# A minibinder against a VbhA family antitoxin

The surface this binder covers is mostly helical, with leucines, isoleucines and valines lying among charged and amide side chains. It belongs to an antitoxin VbhA family protein from Bacteroidales, possibly a single domain of it.

The target sequence: MTIIKTQPHIDLDEYIRQGEPSQKEKASIWQTAIGLQAVDGLHTSEYLRDTACKHIEGEIDIDEARELIRSYYQSKTLREPDDEEKQEADNVSANITKILSSQTLDFSTGDLLAELI

The starting binder, 78 residues long: SILRLENDDARAIIDGDRVTVEFEGRTYTGELEDYPVDAPALRELRRPLRKMLRDPFSVRFEDHSSEAIAALAYLLAN

This is the structural model for those sequences.
Amino acid sequence: MTIIKTQPHIDLDEYIRQGEPSQKEKASIWQTAIGLQAVDGLHTSEYLRDTACKHIEGEIDIDEARELIRSYYQSKTLREPDDEEKQEADNVSANITKILSSQTLDFSTGDLLAELI
Amino acid sequence: SILRLENDDARAIIDGDRVTVEFEGRTYTGELEDYPVDAPALRELRRPLRKMLRDPFSVRFEDHSSEAIAALAYLLAN
Repeated sequence: MTIIKTQPHIDLDEYIRQGEPSQKEKASIWQTAIGLQAVDGLHTSEYLRDTACKHIEGEIDIDEARELIRSYYQSKTLREPDDEEKQEADNVSANITKILSSQTLDFSTGDLLAELI
Repeated sequence: SILRLENDDARAIIDGDRVTVEFEGRTYTGELEDYPVDAPALRELRRPLRKMLRDPFSVRFEDHSSEAIAALAYLLAN
């Protein structure tokens, strides 16, 4: 059991190392999508990472996660002011996750995606 | 082995080594000759593809296409 952080963000590495098989797969995909934003020098919000956790846990599907992100950035009362500049990275991350999760990845494709980050 | 992405403003098709993006009335085309790819040839595809990915879109695979998925990830990383 890894230490659970009291901060609002989720450590995807914990799901990858210790999750159920479906959670490991989802977390790996989210980590890839988020890592691609970092290549562009973009940062994702804590709201995106919390939403990814709900998807990994099976509470929501990927289309629900994408809608939560869209609604978050349309809300003036829910959206944290510091997150405004993170909208592109959040939306693109969720959309990449949809693409990557639409297909069962074989072993060689998964290794290649990890190497790109 | 075809990945199709489509929304109201854009369409992207990844067919093996060939990538086509239609965005804002323009068509962008590139080919992946080897993997990993010639990054300068693909940079013109990355911008419209990222703009498309900001918005909701539909995804369609015509077969299991690990190569198309890897090609998409490579385009976005460069």

Every structure and binding effect here is computed, not measured. Each candidate carries mutations in the binder and is compared with the incumbent, the best design so far.

## The binder's first helix and adjoining loop

Q: Is isoleucine in place of Leu53 predicted to strengthen or weaken binding?

A: To weaken it greatly. Leu53, in the first helix, packs against the target's Val92 and hydrogen-bonds through its backbone to Asn95. With isoleucine, the binder cannot be placed reliably. Branching next to the backbone may suit this helical site poorly.

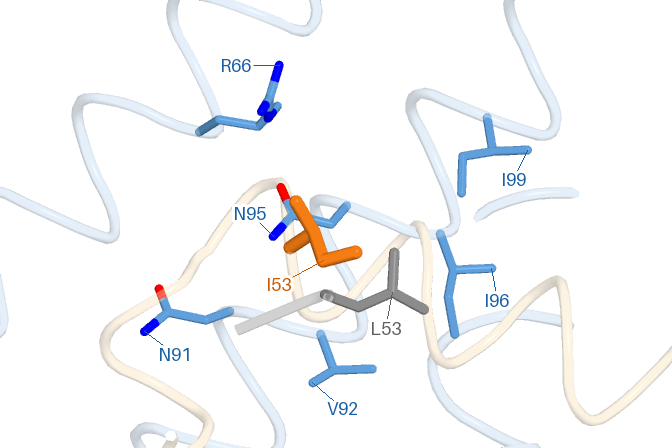
Isoleucine (orange) in place of Leu53 (gray), overlaid on the earlier pose, with target residues in blue, including Val92, Asn95 and Ile96. Each close-up shows one of several predicted models, with close polar atoms joined by dashes; the text follows the consensus of the predictions, so the two can differ.

Q: What happens to binding with valine in place of Leu53?

A: Predicted binding gets weaker, and the pose is again uncertain. Valine branches as isoleucine does and may fall short of the target's Val92, though neither point explains why it costs less.

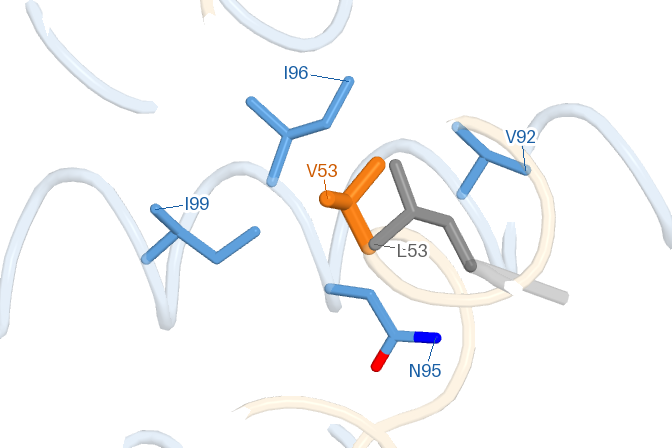
Valine in place of Leu53, overlaid on the earlier pose, near the target's Val92, Asn95, Ile96 and Ile99.

Q: Does leucine in place of Val59 weaken or strengthen the binder's grip?

A: It strengthens the predicted grip greatly. From its loop, Val59 only grazes the target's Lys98, Ile99 and Ser102, whereas leucine packs against Ile99, plausibly thanks to its longer reach. The binder's Ile69 also gains the target's Leu100, and its Arg50 shifts packing from Val92 to Asp40. This candidate becomes the incumbent.

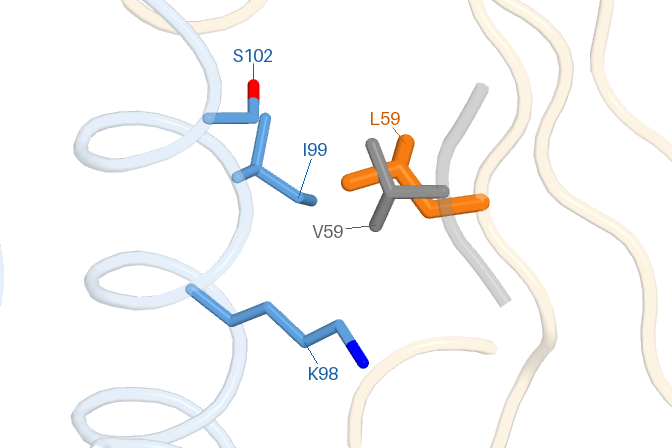
Leucine in place of Val59, with the target's Lys98, Ile99 and Ser102.

Q: Might arginine in place of Asp55 be expected to bind more poorly?

A: Yes, poorer binding is expected. Asp55, in the loop, makes a backbone hydrogen bond to the target's Asn95, which arginine merely brushes. The substitution may shift the loop.

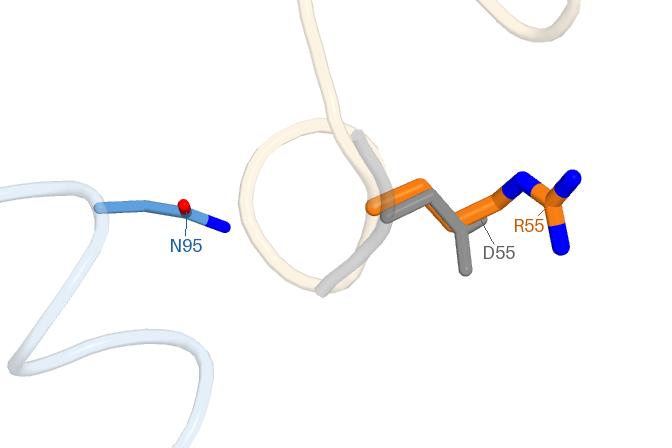
Arginine in place of Asp55, with the target's Asn95.

Q: Will glycine in place of Leu53 let the binder engage more strongly?

A: No, far less strongly in the prediction, and no dependable pose emerges. Glycine offers no side chain to the target's Val92 and probably loosens the helix that meets Asn95.

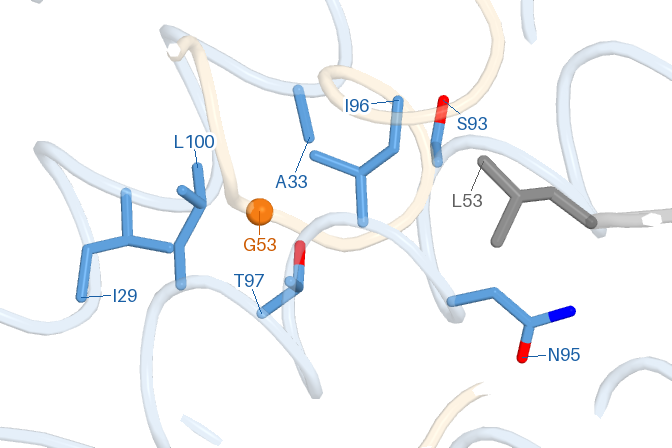
Glycine in place of Leu53, overlaid on the earlier pose, near target residues including Asn95, Ile96 and Leu100.

Q: Are threonine in place of Leu53, glutamate in place of Phe57 and tyrosine in place of Ala70 together an improvement or a regression?

A: A large predicted regression, with the pose unresolved. The target's Val92 loses its leucine partner, a charge replaces the loop ring lying on Asn95 and Ile99, and bulk appears where the second helix skims Thr109 and Leu112. Losing Leu53 may suffice, but the effects cannot be separated.

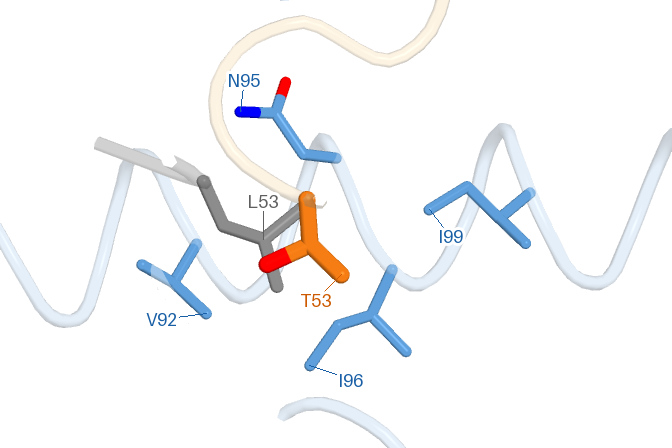
Threonine in place of Leu53, with the target's Val92, Asn95, Ile96 and Ile99.

## The two helices and the loops between them

Q: Is aspartate in place of His64 predicted to strengthen or weaken binding?

A: To strengthen it. Histidine in this loop hydrogen-bonds to the target's Gln103, while aspartate hardly reaches it. The binder's Pro56 now packs on the target's Arg70, so a small repositioning may outweigh the lost bond. Asp64 is carried forward.

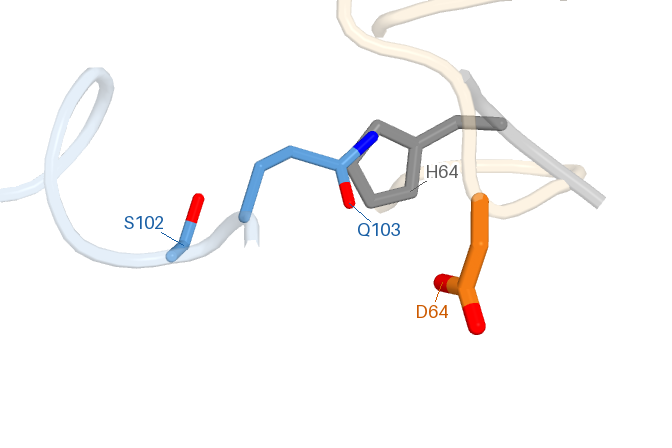
Aspartate in place of His64, with the target's Ser102 and Gln103.

Q: What happens with asparagine in place of Tyr74?

A: Predicted binding gets much weaker. Tyr74, on the second helix, rests against the target's Leu116, whereas asparagine only grazes Leu112. A short polar amide presumably cannot cover this hydrophobic patch as a ring does.

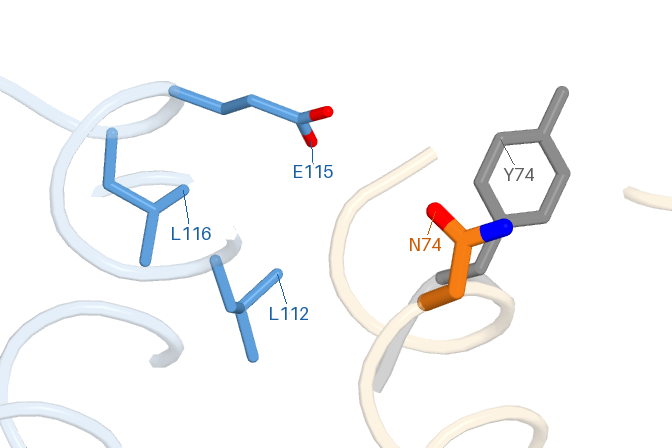
Asparagine in place of Tyr74, with the target's Leu112, Glu115 and Leu116.

Q: Does tyrosine in place of Arg54 weaken or strengthen the grip?

A: It weakens the modelled grip. Arg54, on the first helix, packs on the target's Glu88 and Val92. Tyrosine keeps Glu88, leaves Val92, and both packs on and hydrogen-bonds to Gln87. However, the binder's Asp55 loses its backbone bond to the target's Asn95, suggesting that the rigid ring displaces the neighbouring loop.

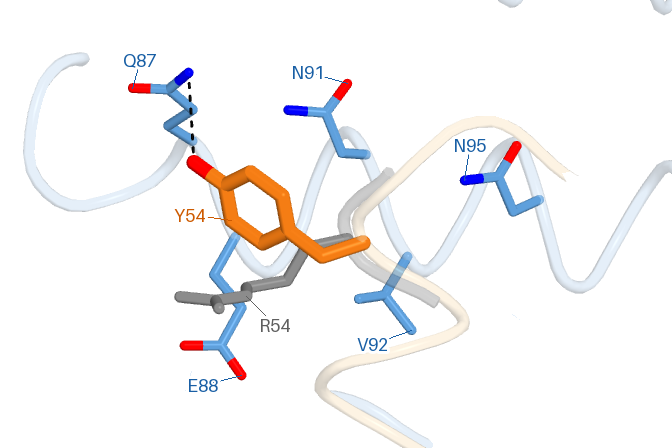
Tyrosine in place of Arg54, near target residues including Gln87, Glu88, Val92 and Asn95.

Q: Might alanine in place of Arg54, glycine in place of Ser65 and leucine in place of Ile69 be expected to bind more poorly?

A: No, the prediction is for better binding. Ala54 trades arginine's packing for a backbone hydrogen bond to the target's Asn91. Gly65, like serine, just brushes the target's Gln103 from its loop, and Leu69, on the second helix, keeps isoleucine's contacts with Leu100 and Gln103. Alanine and leucine both favor helices, which may help, but none can be credited alone. All three enter the incumbent.

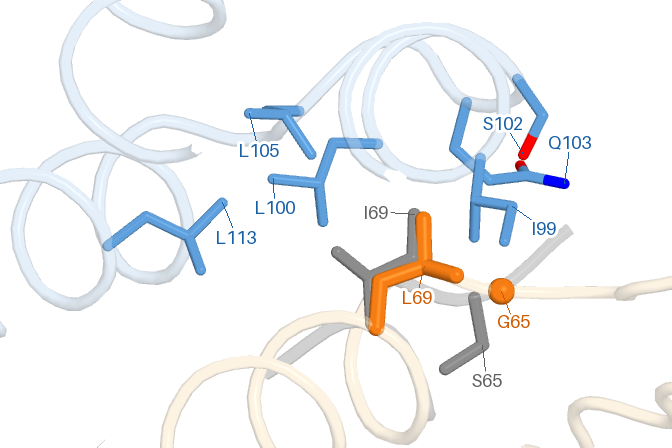
Leucine in place of Ile69 and glycine in place of Ser65, near target residues including Leu100 and Gln103.

Q: Will glutamate in place of Arg46, leucine in place of Phe57 and asparagine in place of Gly65 give stronger engagement?

A: No, far weaker engagement is predicted. Arg46, on the first helix, forms a salt bridge with the target's Asp40, and glutamate puts like charges together. Leu57 drops the phenylalanine's contact, by now with the target's Arg70, while Asn65 still skims Gln103. The second helix gains packing, but contacts with the target's Val92, Ile99 and Ser102 are lost. Repulsion is a plausible contributor, though untested alone.

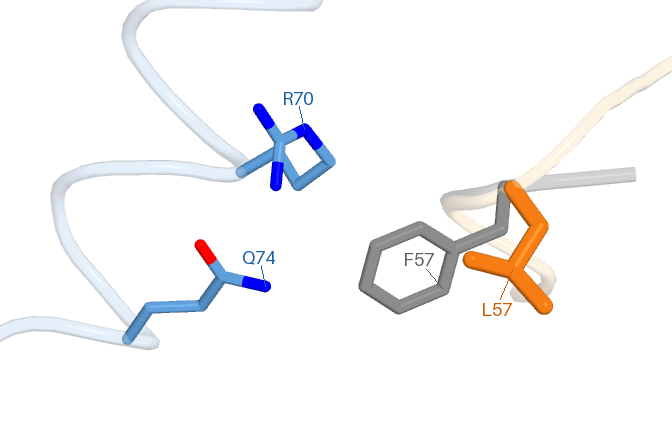
Leucine in place of Phe57, with the target's Arg70 and Gln74.

Q: Is glutamate in place of Asp55 an improvement or a regression?

A: A large computed regression, although the charge and the backbone bond to the target's Asn95 both survive. The binder's Phe57 moves from the target's Arg70 to Asn95 and Ile99, Leu5 replaces Leu3 against Ile99, and Arg50 leaves Val92. Since arginine also fares worse here, aspartate's short side chain may help shape the loop.

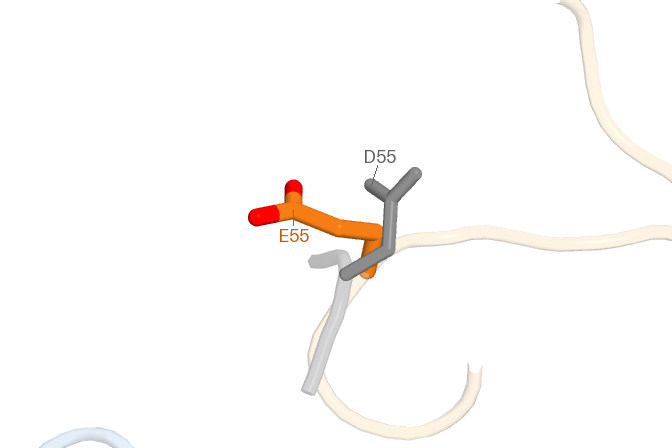
Glutamate in place of Asp55, with no target residue close enough to be drawn.

## The periphery and the surfaces facing Gln103, Ile99 and Asp40

Q: Is isoleucine in place of Val37 predicted to strengthen or weaken binding?

A: Neither; predicted binding stays about the same. Neither residue keeps steady contact with the target from this loop, so the extra carbon probably has little to act on. The incumbent keeps valine.

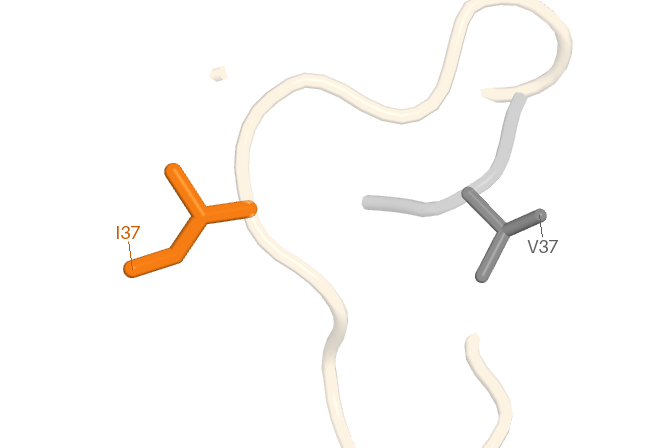
Isoleucine in place of Val37, with the old binder overlaid on the new pose and no target residue close enough to be drawn.

Q: What happens with asparagine in place of Gly65 on its own?

A: Predicted binding gets much weaker. Only a glancing touch on the target's Gln103 disappears, too little to explain the drop. Perhaps this loop has room for glycine or serine but nothing larger. This mutation alone could also account for the earlier triple containing it, so blaming Glu46 there remains conjecture.

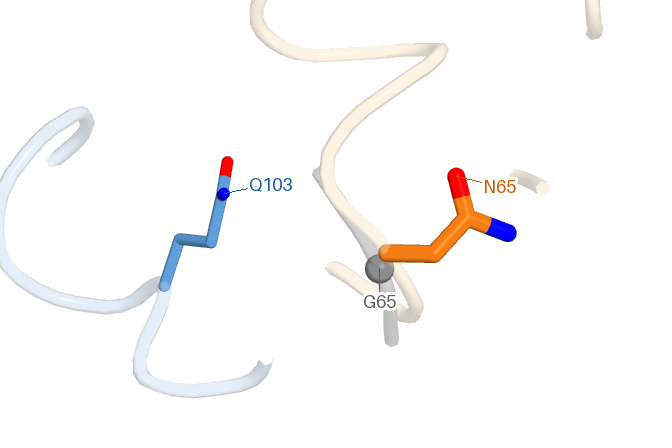
Asparagine in place of Gly65, with the target's Gln103.

Q: Does valine in place of Leu72 weaken or strengthen the grip?

A: It weakens the predicted grip sharply, leaving no trustworthy pose. Leu72 packs from the second helix onto the target's Ile99. Valine, shorter and less at home in a helix, probably cannot fill that space.

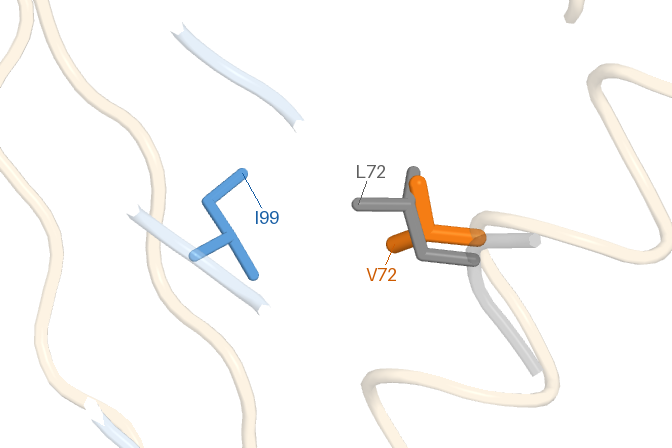
Valine in place of Leu72, with the target's Ile99.

Q: Might asparagine in place of Arg46, isoleucine in place of Pro56 and threonine in place of Asp64 be expected to bind more poorly?

A: Yes, much poorer binding is expected, and the binder's placement becomes uncertain. The mutations remove the charge paired with the target's Asp40, the proline resting on Arg70 and the aspartate near Gln103. A lost salt bridge or reshaped loops could each be responsible.

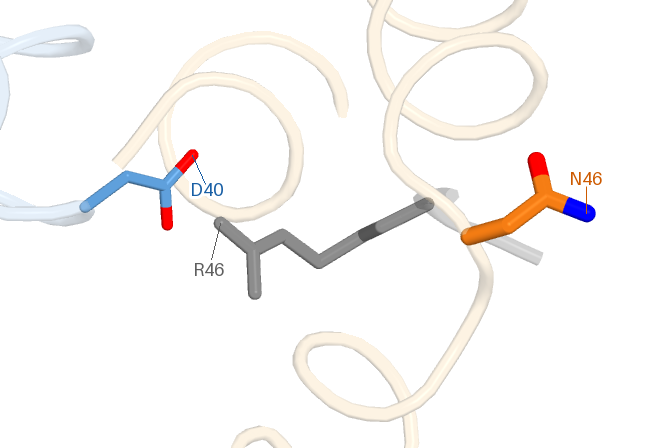
Asparagine in place of Arg46, overlaid on the earlier pose, with the target's Asp40.

Q: Will aspartate in place of Glu33, lysine in place of Arg46 and proline in place of Ala68 give stronger engagement?

A: Yes, stronger engagement is predicted. Lys46 keeps the salt bridge to the target's Asp40 and adds packing against it. Positions 33, in a loop, and 68, early in the second helix, make no steady target contact before or after. The binder's Tyr35 gains the target's Leu112, while Arg50 and Asp63 lose packing on Val92 and Gln103 respectively. The credit cannot be divided, and all three mutations are kept.

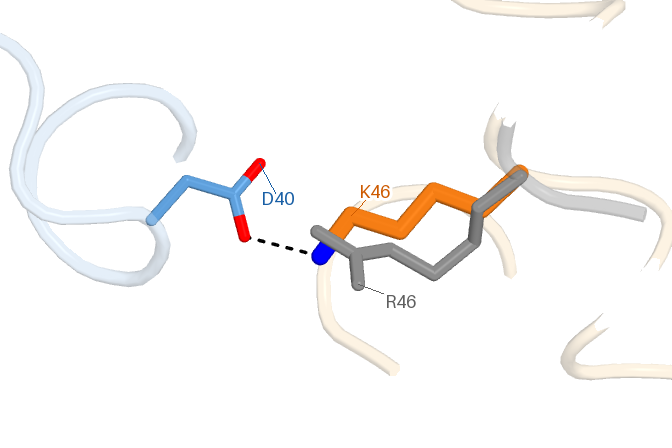
Lysine in place of Arg46, with the target's Asp40.

## The whole interface

That candidate is the best overall, with a confidently modelled interface and far better predicted binding than the start. It carries Asp33, Lys46, Ala54, Leu59, Asp64, Gly65, Pro68 and Leu69.

Its sequence: SILRLENDDARAIIDGDRVTVEFEGRTYTGELDDYPVDAPALRELKRPLRKMLADPFSLRFEDDGSEPLAALAYLLAN

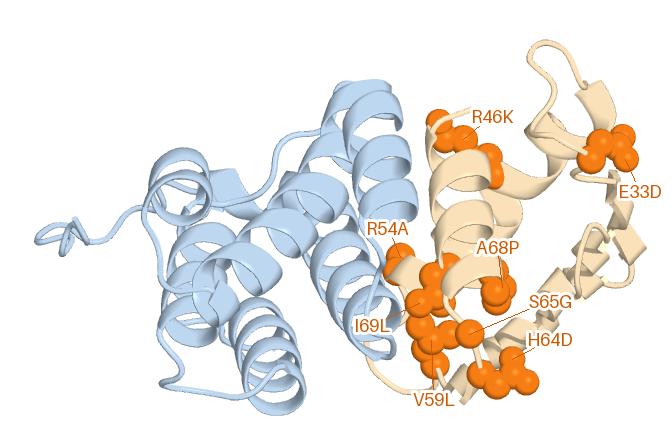
The final complex, with the target pale blue, the binder pale orange and side chains that differ from the start as orange spheres.

The predictions favor a binder that covers the target's hydrophobic stretch with leucines: Leu53 on Val92, Leu69 and Leu72 around Ile99 and Leu100, and Leu76 on Leu36 and Ile96. Leucine also beats valine at binder position 59, where it finally rests on the target's Asn95. The binder's rings extend the cover, with Phe61 on Ile99, Tyr35 on Leu112 and Tyr74 on Leu116.

Around that core, the favored design sets positive side chains, Lys46 and Arg50, against the target's Asp40, with Arg50 also reaching Glu88. Its Asp63 hydrogen-bonds to the target's Ser102 and Gln103, the backbones of Leu53 and Asp55 meet Asn95, and Pro56 and Phe57 lie on Arg70. Aspartate is preferred to histidine at binder position 64.

In the binder, the predictions argue against shortening Leu53 or Leu72, branching them next to the backbone, lengthening Asp55, or placing tyrosine at 54 or asparagine at 65 or 74. Removing the positive charge at 46 also looks unfavorable, though that evidence comes only from combined mutations.